Engineer: The target is the ferric siderophore reductase C-terminal domain-containing protein from Nocardiaceae: MAAESALSHVSDVVSATGHALPWTVGLMTVDPPDARRLGDPDTVDAALARAARRWPDVSATTCATLWWYGSSSTLALVVASQLLVTGKCIDPGASVSTVSIGGTGTLEAVTSSSIVDAVDAPDALADVVDLVVRTLCARVPGLSAPSLWAVASDSVANRTLDAVSALGRIEDASPLIASLTSRPRAQRFPEPRLVDVTRDGSVTPADDGPPAAGTRRFLRRSSCCLVFEAGESMCTSCPRRTPADRAHRWSALVG

The starting minibinder is: DEFDEFLRFLSRFFRELFDFLNMPFGDFDASFLEQLYELFDFIFRSNSIDNWEEELEELAKEFGLSPELREFLKSHFSSFVKDFREFRERRRR

Predicted starting complex, target first:
């Protein structure tokens, strides 16, 4: 008899995912002294205070956006990798999940007492994203909820691309991204756009199959991470770049 | 057990690496992370770590890593190799 509890299923999902994608293991483990809840308003306040020390010379809206970009990447990678490997993921919902924030404020890890399957995962992810977006907007005047949803959408697409690439399953990216970002709620994820880029810089919309030999699939971002306001170089995919500049920089990564 | 200890090391290492890289990670190829893991896994599975610096340098060239990232990796690999050898020497027969 399989004694099946929520905790047993969580450890199975985390273990299987960690064996397939070992570099993700640390994102799925929360040490008890560091444990926090996203539903606790003190969690976001503490995280933003740490982020402000990391980026002391940027506006509060830029700092919160940088924080959310890193933190939504953690959420997205945990959900996408577990779905790809097991067909299930931990429930990221505020009432069942536990998180840790790092010394720089970024969501460092996510775990949960509960599991959702692939059919329920998009709703669960959208609900926690909505909670964080609403919390940030309440804390930081001037933030744009649509912009924060765009950040999360880019994180889902990029982290799914990372996971499928590592698993040798690039054809699974578009269906999973579409599944996770097709929410009927207001302030929905913007639809991610994937492109295929050749070494000589030719860019075409991605289709349903794997990229051709000598090409690589990238996300055409719908959000800017704002790292340049913190004194760092623009992201390769930054929408502020011209199309020609992006194509050039992408082509250098094709390999 | 020994594998669980290896996984705990990996989780600390990759969390530190992600922080060092100043997320978001959009500019890194997951194949680089997989190759880093393969090098750690090789060290874990073998008693000999004769070429780890050469292997790491080849990765750094292939992925065009900055001098700062190269030094971060070298330091952490060296520490891992030392700690893991000591862990194995103390394990029960």
């Amino acid at each position: 008899m399989a004694a099946e509890s929520a905790l047993s299923h969580v450890s199975d999902v985390v273990s299987a995912t960690g064996h397939a994608l070992p570099w993700t293991v640390g994102l799925m483990t929360v040490d008890p002294p560091d444990a926090r809840r996203l539903g606790d308003p003190d969690t976001v306040d503490a995280a933003l205070a740490r982020a402000a020390r990391r980026w002391p010379d940027v506006s509060a809206t830029t700092c919160a956006t940088l924080w959310w970009y890193g933190s939504s990447s953690t959420l997205a990678l945990v959900v996408a990798s577990q779905l790809l490997v097991t067909g299930k993921c931990i429930d990221p919902g505020a009432s069942v999940s536990t998180v840790s924030i790092g010394g720089t404020g970024t969501l460092e890890a996510v775990t949960s007492s509960s599991i959702v399957d692939a059919v329920d995962a998009p709703d669960a992810l959208a609900d926690v994203v909505d909670l964080v977006v609403r919390t940030l907007c309440a804390r930081v005047p001037g933030l744009s909820a649509p912009s924060l949803w765009a950040v999360a959408s880019d994180s889902v697409a990029n982290r799914t691309l990372d996971a499928v690439s590592a698993l040798g399953r690039i054809e699974d990216a578009s269906p999973l991204i579409a599944s996770l970002t097709s929410r009927p709620r207001a302030q929905r994820f913007p639809e991610p756009r994937l492109v295929d880029v050749t070494r000589d810089g030719s860019v075409t919309p991605a289709d349903d199959g794997p990229p051709a030999a000598g090409t690589r699939r990238f996300l055409r971002r719908s959000s800017c991470c704002l790292v340049f306001e913190a004194g760092e170089s623009m992201c390769t995919s930054c929408p502020r770049r011209t199309p020609a500049d992006r194509a050039h920089r992408w082509s250098a990564l094709v390999g | 057990d020994e594998f669980d200890e290896f996984l705990r090391f990996l989780s600390r290492f990759f969390r530190e690496l992600f922080d060092f890289l100043n997320m978001p990670f959009g500019d890194f190829d997951a194949s680089f992370l997989e190759q880093l893991y393969e090098l750690f896994d090789f060290i874990f599975r073998s008693n000999s770590i004769d070429n780890w610096e050469e292997e790491l340098e080849e990765l750094a060239k292939e992925f065009g890593l900055s001098p700062e990232l190269r030094e971060f990796l070298k330091s952490h690999f060296s520490s891992f190799v030392k700690d893991f050898r000591e862990f194995r020497e103390r394990r029960r027969r």

Analyst: All structures and outcomes here are computed predictions, untested by experiment.

Engineer: Is R to H at binder position 15 worth synthesizing for tighter binding?

Analyst: No, it is predicted to bind worse, so the starting design remains the parent sequence. In the binder's first helix, R15 rests against target G26 and forms a salt bridge with target E108. Histidine is shorter and mostly uncharged, so it probably cannot replace that pairing, though the variant has no reliable bound structure.

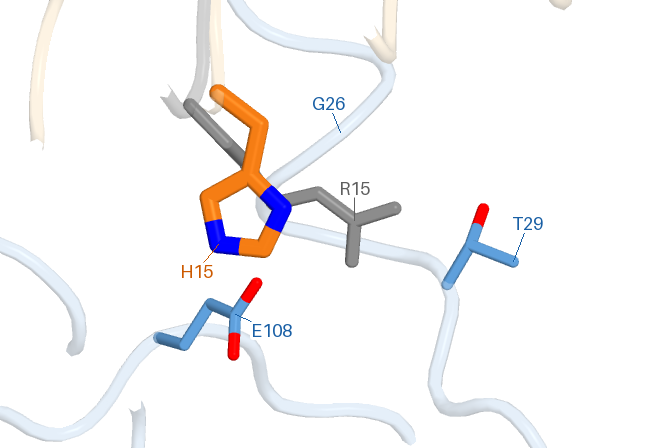
R to H at position 15, with the old side chain gray, the new one orange, and target G26, T29 and E108 blue. These views use one predicted model apiece and draw its polar contacts as dashes; only those that persist from model to model count as bonds in the text.

Engineer: Rate D to P at position 19, E to T at 34, G to N at 64 and F to I at 72: helps, hurts, or neutral?

Analyst: The set hurts predicted binding and is dropped. Binder D19 hydrogen-bonds to target T104, and binder E34 to target W23, while the other two lack steady target contacts. The variant cannot be placed confidently. Proline may disrupt the first helix, but the mutations' effects cannot be separated.

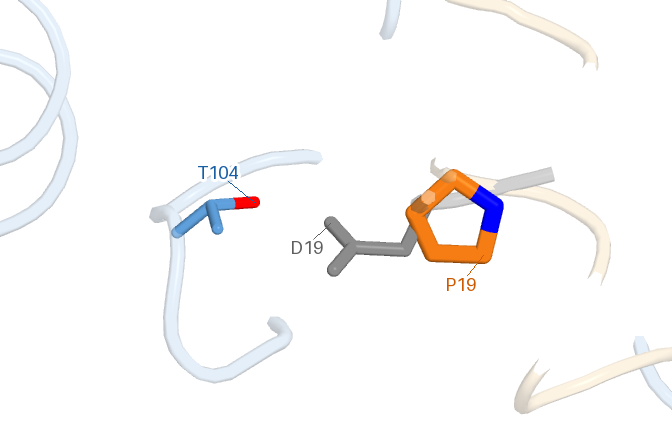
D to P at position 19, beside target T104.

Engineer: Would ordering N to V at position 22 give me a better binder?

Analyst: Yes, a better one is predicted, and it becomes the parent sequence. In the first helix, asparagine only grazes target W55 and E232, whereas valine settles against both. A small nonpolar group plausibly suits the tryptophan ring. Binder M23 and D27 also gain contacts with target V227 and T236, respectively.

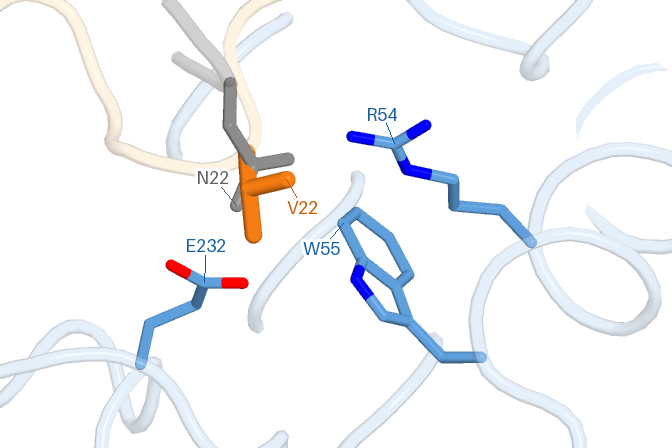
N to V at position 22, near target R54, W55 and E232.

Engineer: With G to N at position 64 alone, would binding suffer?

Analyst: No, it is expected to hold steady. Neither residue engages the target consistently from this loop, and the parent sequence keeps glycine.

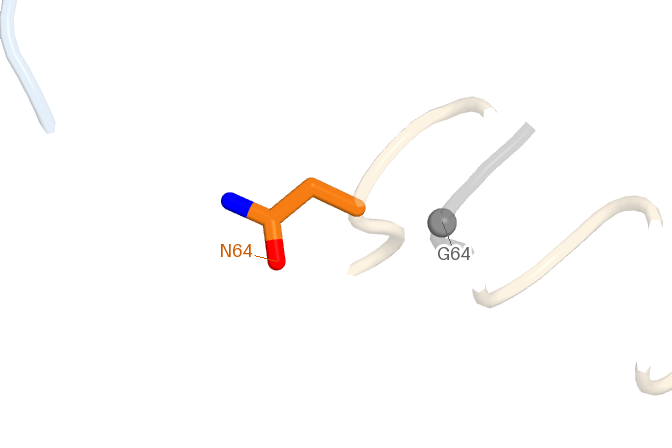
G to N at position 64, with no target residue close enough to draw.

Engineer: Would one anticipate weaker binding from R to G at position 15, D to K at 29 and A to G at 30?

Analyst: Yes, far weaker binding is predicted, so the parent sequence stands. Binder R15 now pairs with target D31, the binder's loop residue D29 pairs with target R216, and binder A30 touches target W23 and D162. No dependable structure emerges, but removing both salt bridges and placing lysine near arginine is a plausible cause.

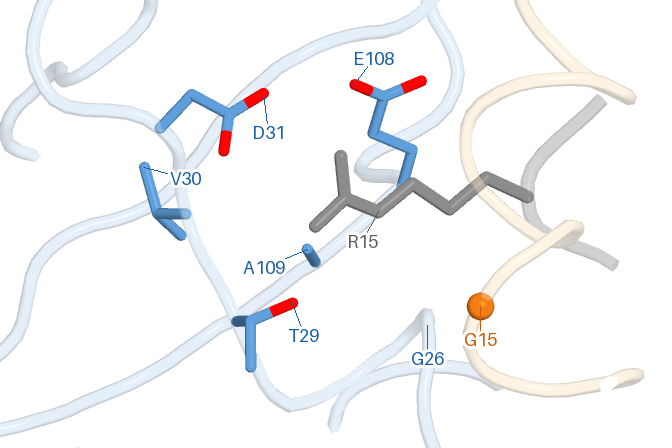
R to G at position 15, near target G26, T29, D31 and E108.

Engineer: Does combining D to N at position 19, L to M at 33 and E to Q at 34 enhance affinity?

Analyst: Yes, modelled affinity is enhanced, and all three carry forward. Binder position 19 trades hydrogen bonds with target G103 and T104 for contact with target E108, an acid that may accommodate a neutral neighbour more readily. In the binder's second helix, M33 lies against target W23 just as leucine does, and Q34 adds a hydrogen bond to that tryptophan. The whole binder also shifts, so no single mutation earns the credit.

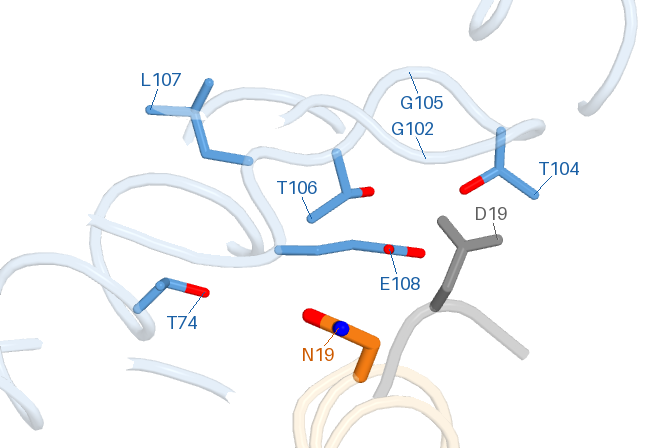
D to N at position 19, near target G102, T104 and E108.

Engineer: Is it worth making P to K at position 24, S to A at 31, G to N at 64 and V to L at 81?

Analyst: Yes, likely so: predicted binding improves, giving a new parent sequence. At the end of the first helix, lysine keeps proline's contact with target E232 and adds a salt bridge. The other three positions have no steady target contact, which makes that bridge an attractive explanation, though this round does not isolate it.

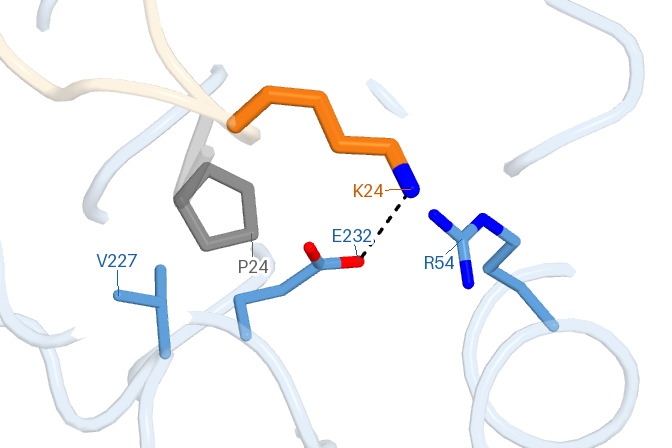
P to K at position 24, near target R54, V227 and E232.

Engineer: How would you rate R to M at position 15, M to R at 33, Q to E at 34 and Y to E at 37?

Analyst: They hurt computed binding badly, and none is kept. Binder R15 lies against target G26, L27 and E108, while binder M33, Q34 and Y37 cover target P22 and W23. The variant's placement is uncertain, but crowding charges onto that largely nonpolar patch while removing the arginine is probably costly.

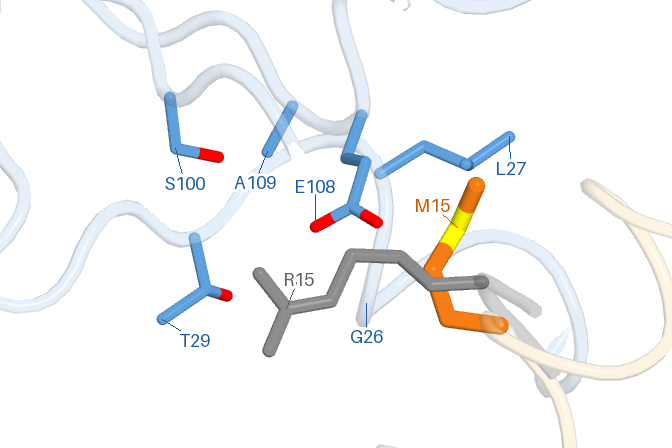
R to M at position 15, near target G26, L27 and E108.

Engineer: Would I get a better binder by ordering F to Y at position 14, F to Y at 25, F to K at 28 and A to V at 30?

Analyst: No, a much worse one is predicted, so the parent sequence stays. Binder Y14 and V30 both touch target W23, but Y25 loses faint contacts with target C235 and T236. In the binder's loop, F28 sits against target W23 and D162, whereas K28 leaves the tryptophan and merely brushes the aspartate. Binder Q34 also loses its hydrogen bonds. A looser fit around the tryptophan may explain the decline.

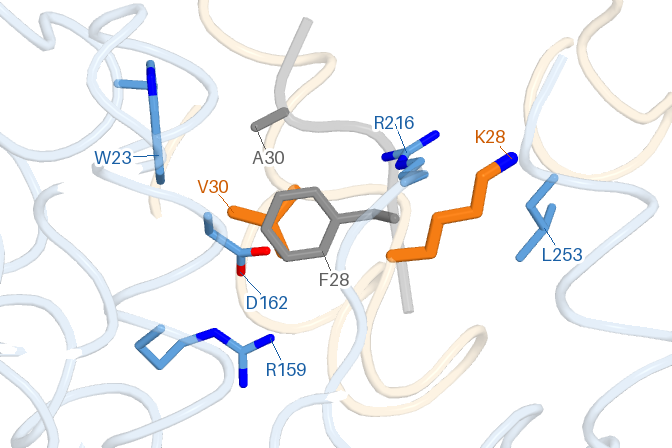
A to V at position 30 and F to K at 28, near target W23, D162 and L253.

Engineer: Would binding suffer with D to E at position 27, F to R at 28, A to L at 30 and Q to Y at 34?

Analyst: Yes, predicted binding suffers greatly, and the set is discarded. Binder E27 retains a hydrogen bond to target S237, and L30 meets target W23 and D162. However, binder R28 hardly reaches the target, and Y34 exchanges hydrogen bonds with target A20 and W23 for contact with target P22. Losing the loop's ring and the glutamine's bonds again looks expensive.

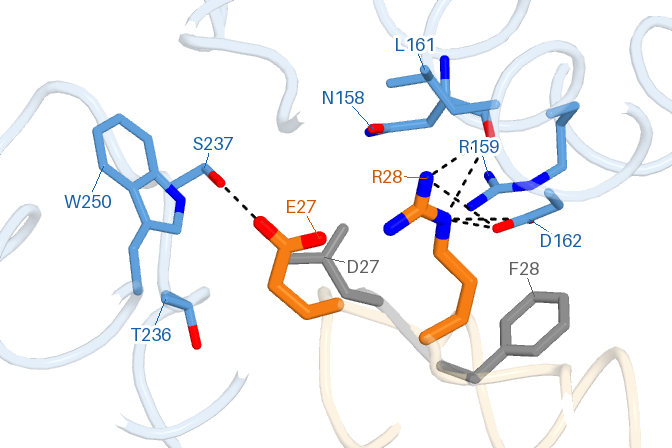
D to E at position 27 and F to R at 28, near target D162, T236 and S237.

Engineer: Should I anticipate weaker binding with M to I at position 23, D to E at 27 and A to G at 30?

Analyst: No, better binding is expected, and this becomes the parent sequence. Binder I23 keeps contact with target W55 but leaves target Y69. The longer E27 hydrogen-bonds to target T236 as well as S237. Binder G30, starting the second helix, only skims the surface, while its neighbours D29 and A31 gain hydrogen bonds to target S165. Removing the methyl group may let them approach, although glycine's contribution is not isolated, and it also appears in an earlier losing set.

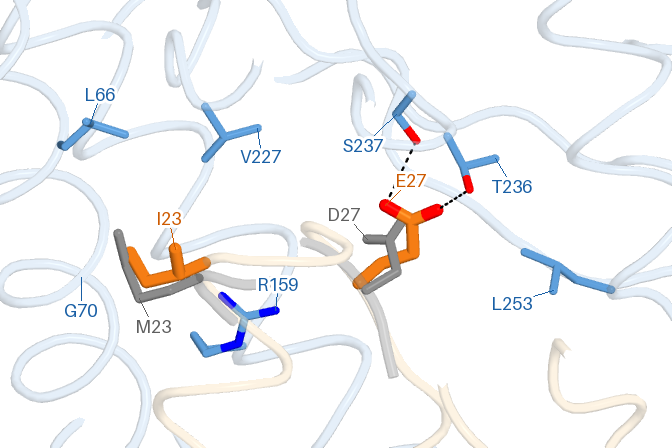
M to I at position 23 and D to E at 27, near target L66, V227, T236 and S237.

Engineer: Is affinity enhanced by E to Y at position 27, G to R at 30 and Q to W at 34?

Analyst: No, computed affinity is sharply diminished, so nothing carries forward. Bulky side chains replace the binder's hydrogen-bonding E27 and Q34, along with a glycine lying close to target W23 and D162. Crowding is plausible, but there is no trustworthy structure to confirm it.

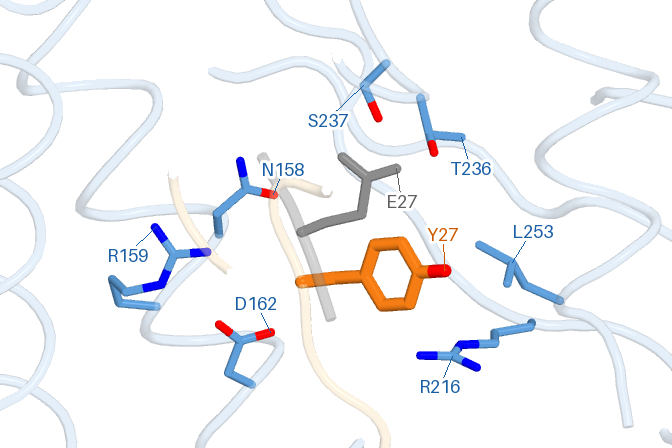
E to Y at position 27, near target R159, T236 and S237.

Engineer: Is synthesis worthwhile for S to A at position 11, F to E at 20, I to L at 43 and L to M at 69?

Analyst: Yes, probably: tighter binding is predicted, and the parent sequence takes all four. In the binder's first helix, F20 has no steady target partner, whereas E20 forms a salt bridge with target R54. Position 11 still only grazes target V25 and G26, and positions 43 and 69 stay out of steady contact. The new charge pair may be responsible, though effects within the binder could contribute.

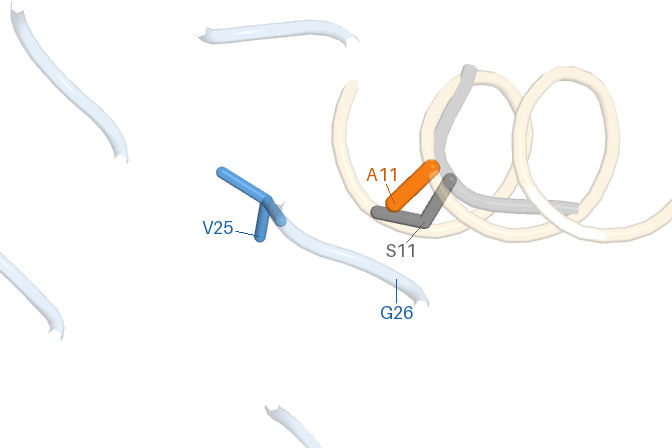
S to A at position 11, beside target V25 and G26.

Engineer: Helps, hurts, or neutral: R to K at position 15, F to N at 18, V to T at 22 and F to Y at 28?

Analyst: Neutral in the predictions, so the parent sequence is unchanged. Binder K15 keeps arginine's neighbours without the salt bridge to target E108. Binder N18 retains target L27 but loses target S73, L77 and R159, and binder T22 still touches target Y69. Meanwhile, binder Y28 gains contact with target W23 and a hydrogen bond to target R159, perhaps offsetting the losses.

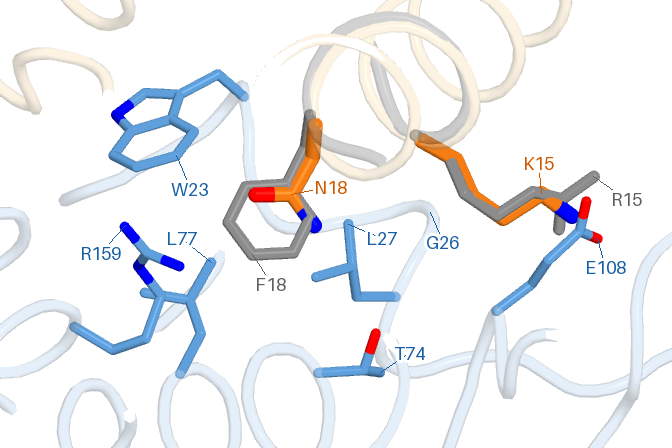
R to K at position 15 and F to N at 18, near target L27, L77, E108 and R159.

Engineer: Would ordering F to K at position 18, F to K at 28 and D to W at 29 improve on what I have?

Analyst: No, it is modelled as a far worse binder and set aside. Binder K18 hydrogen-bonds to target G70, S73 and T74, and binder W29 to target D162. Yet the salt bridge from position 29 to target R216 disappears, and binder K28 puts a positive charge beside that arginine. Repulsion and the cost of partly burying lysine may outweigh the new bonds.

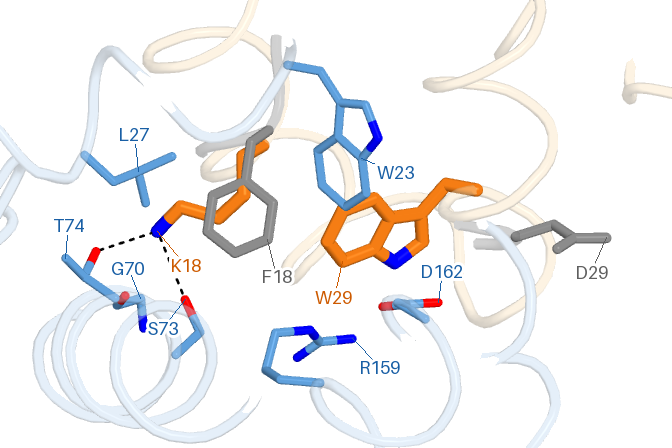
F to K at position 18 and D to W at 29, near target W23, S73, T74 and D162.

Engineer: Would one expect E to L at position 20, I to V at 23 and G to A at 30 to bind less well?

Analyst: Yes, weaker binding is predicted, and the parent sequence stays. Binder L20 cannot form the salt bridge with target R54. Binder V23 touches target W55 but misses target Y69, which isoleucine now reaches. Binder A30 presses against target W23 and D162, while binder E27 shifts a hydrogen bond from target S237 to T236. Any of these could contribute.

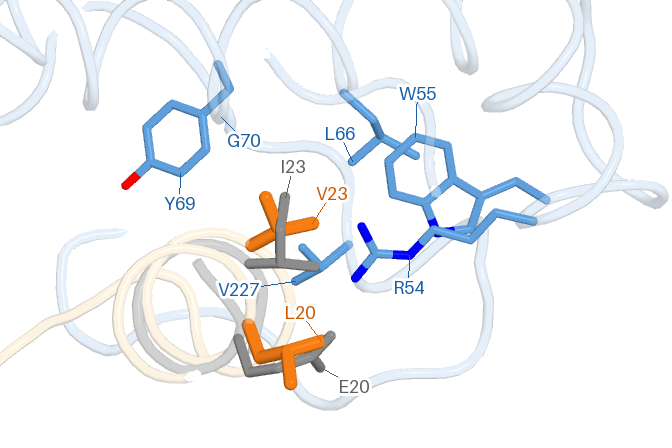
I to V at position 23 and E to L at 20, near target R54, W55 and Y69.

Engineer: Which design is best overall?

Analyst: The parent sequence from round thirteen, which has a confidently modelled interface and is predicted to bind far better than the start: DEFDEFLRFLARFFRELFNELVIKFGEFDGAFMQQLYELFDFLFRSNSIDNWEEELEELAKEFNLSPEMREFLKSHFSSFLKDFREFRERRRR

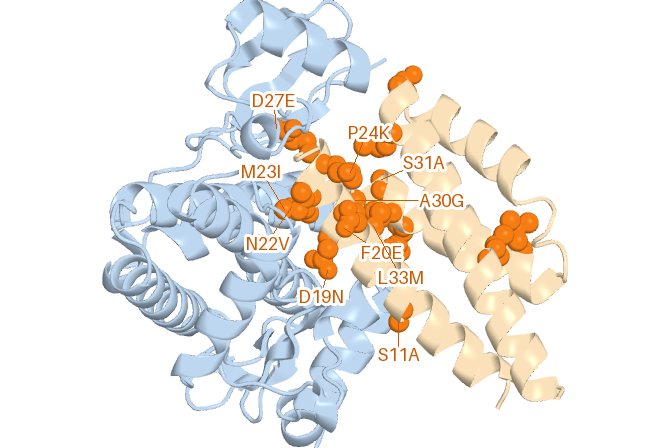
The final complex, with the target pale blue, the binder pale orange and side chains that differ from the start as orange spheres.

Engineer: What does this target want from a binder?

Analyst: The predictions favor covering target W23 and P22 with aromatic or nonpolar side chains, here binder F14, M33 and Y37, alongside a hydrogen-bonding Q34. Along the first helix, they favor a compact branched residue at 22 and isoleucine at 23, against target Y69 and W55. Binder F18 covers target L27 and L77, though asparagine is tolerated in one combination.

They also favor complementary charges: binder R15 with target E108, binder E20 with target R54, binder K24 with target E232, and binder D29 with target R216. Around the loop, the preference is for glutamate at 27 reaching target T236 and S237, an aromatic ring at 28, and glycine at 30.

The predictions argue against losing the positive charge at 15, proline at 19, positive residues at 28 or 29, bulk at 30 or 34, and clustered charges over target W23. Most of these preferences come from combined mutations, so they are less certain than the individual comparisons at 15 and 22.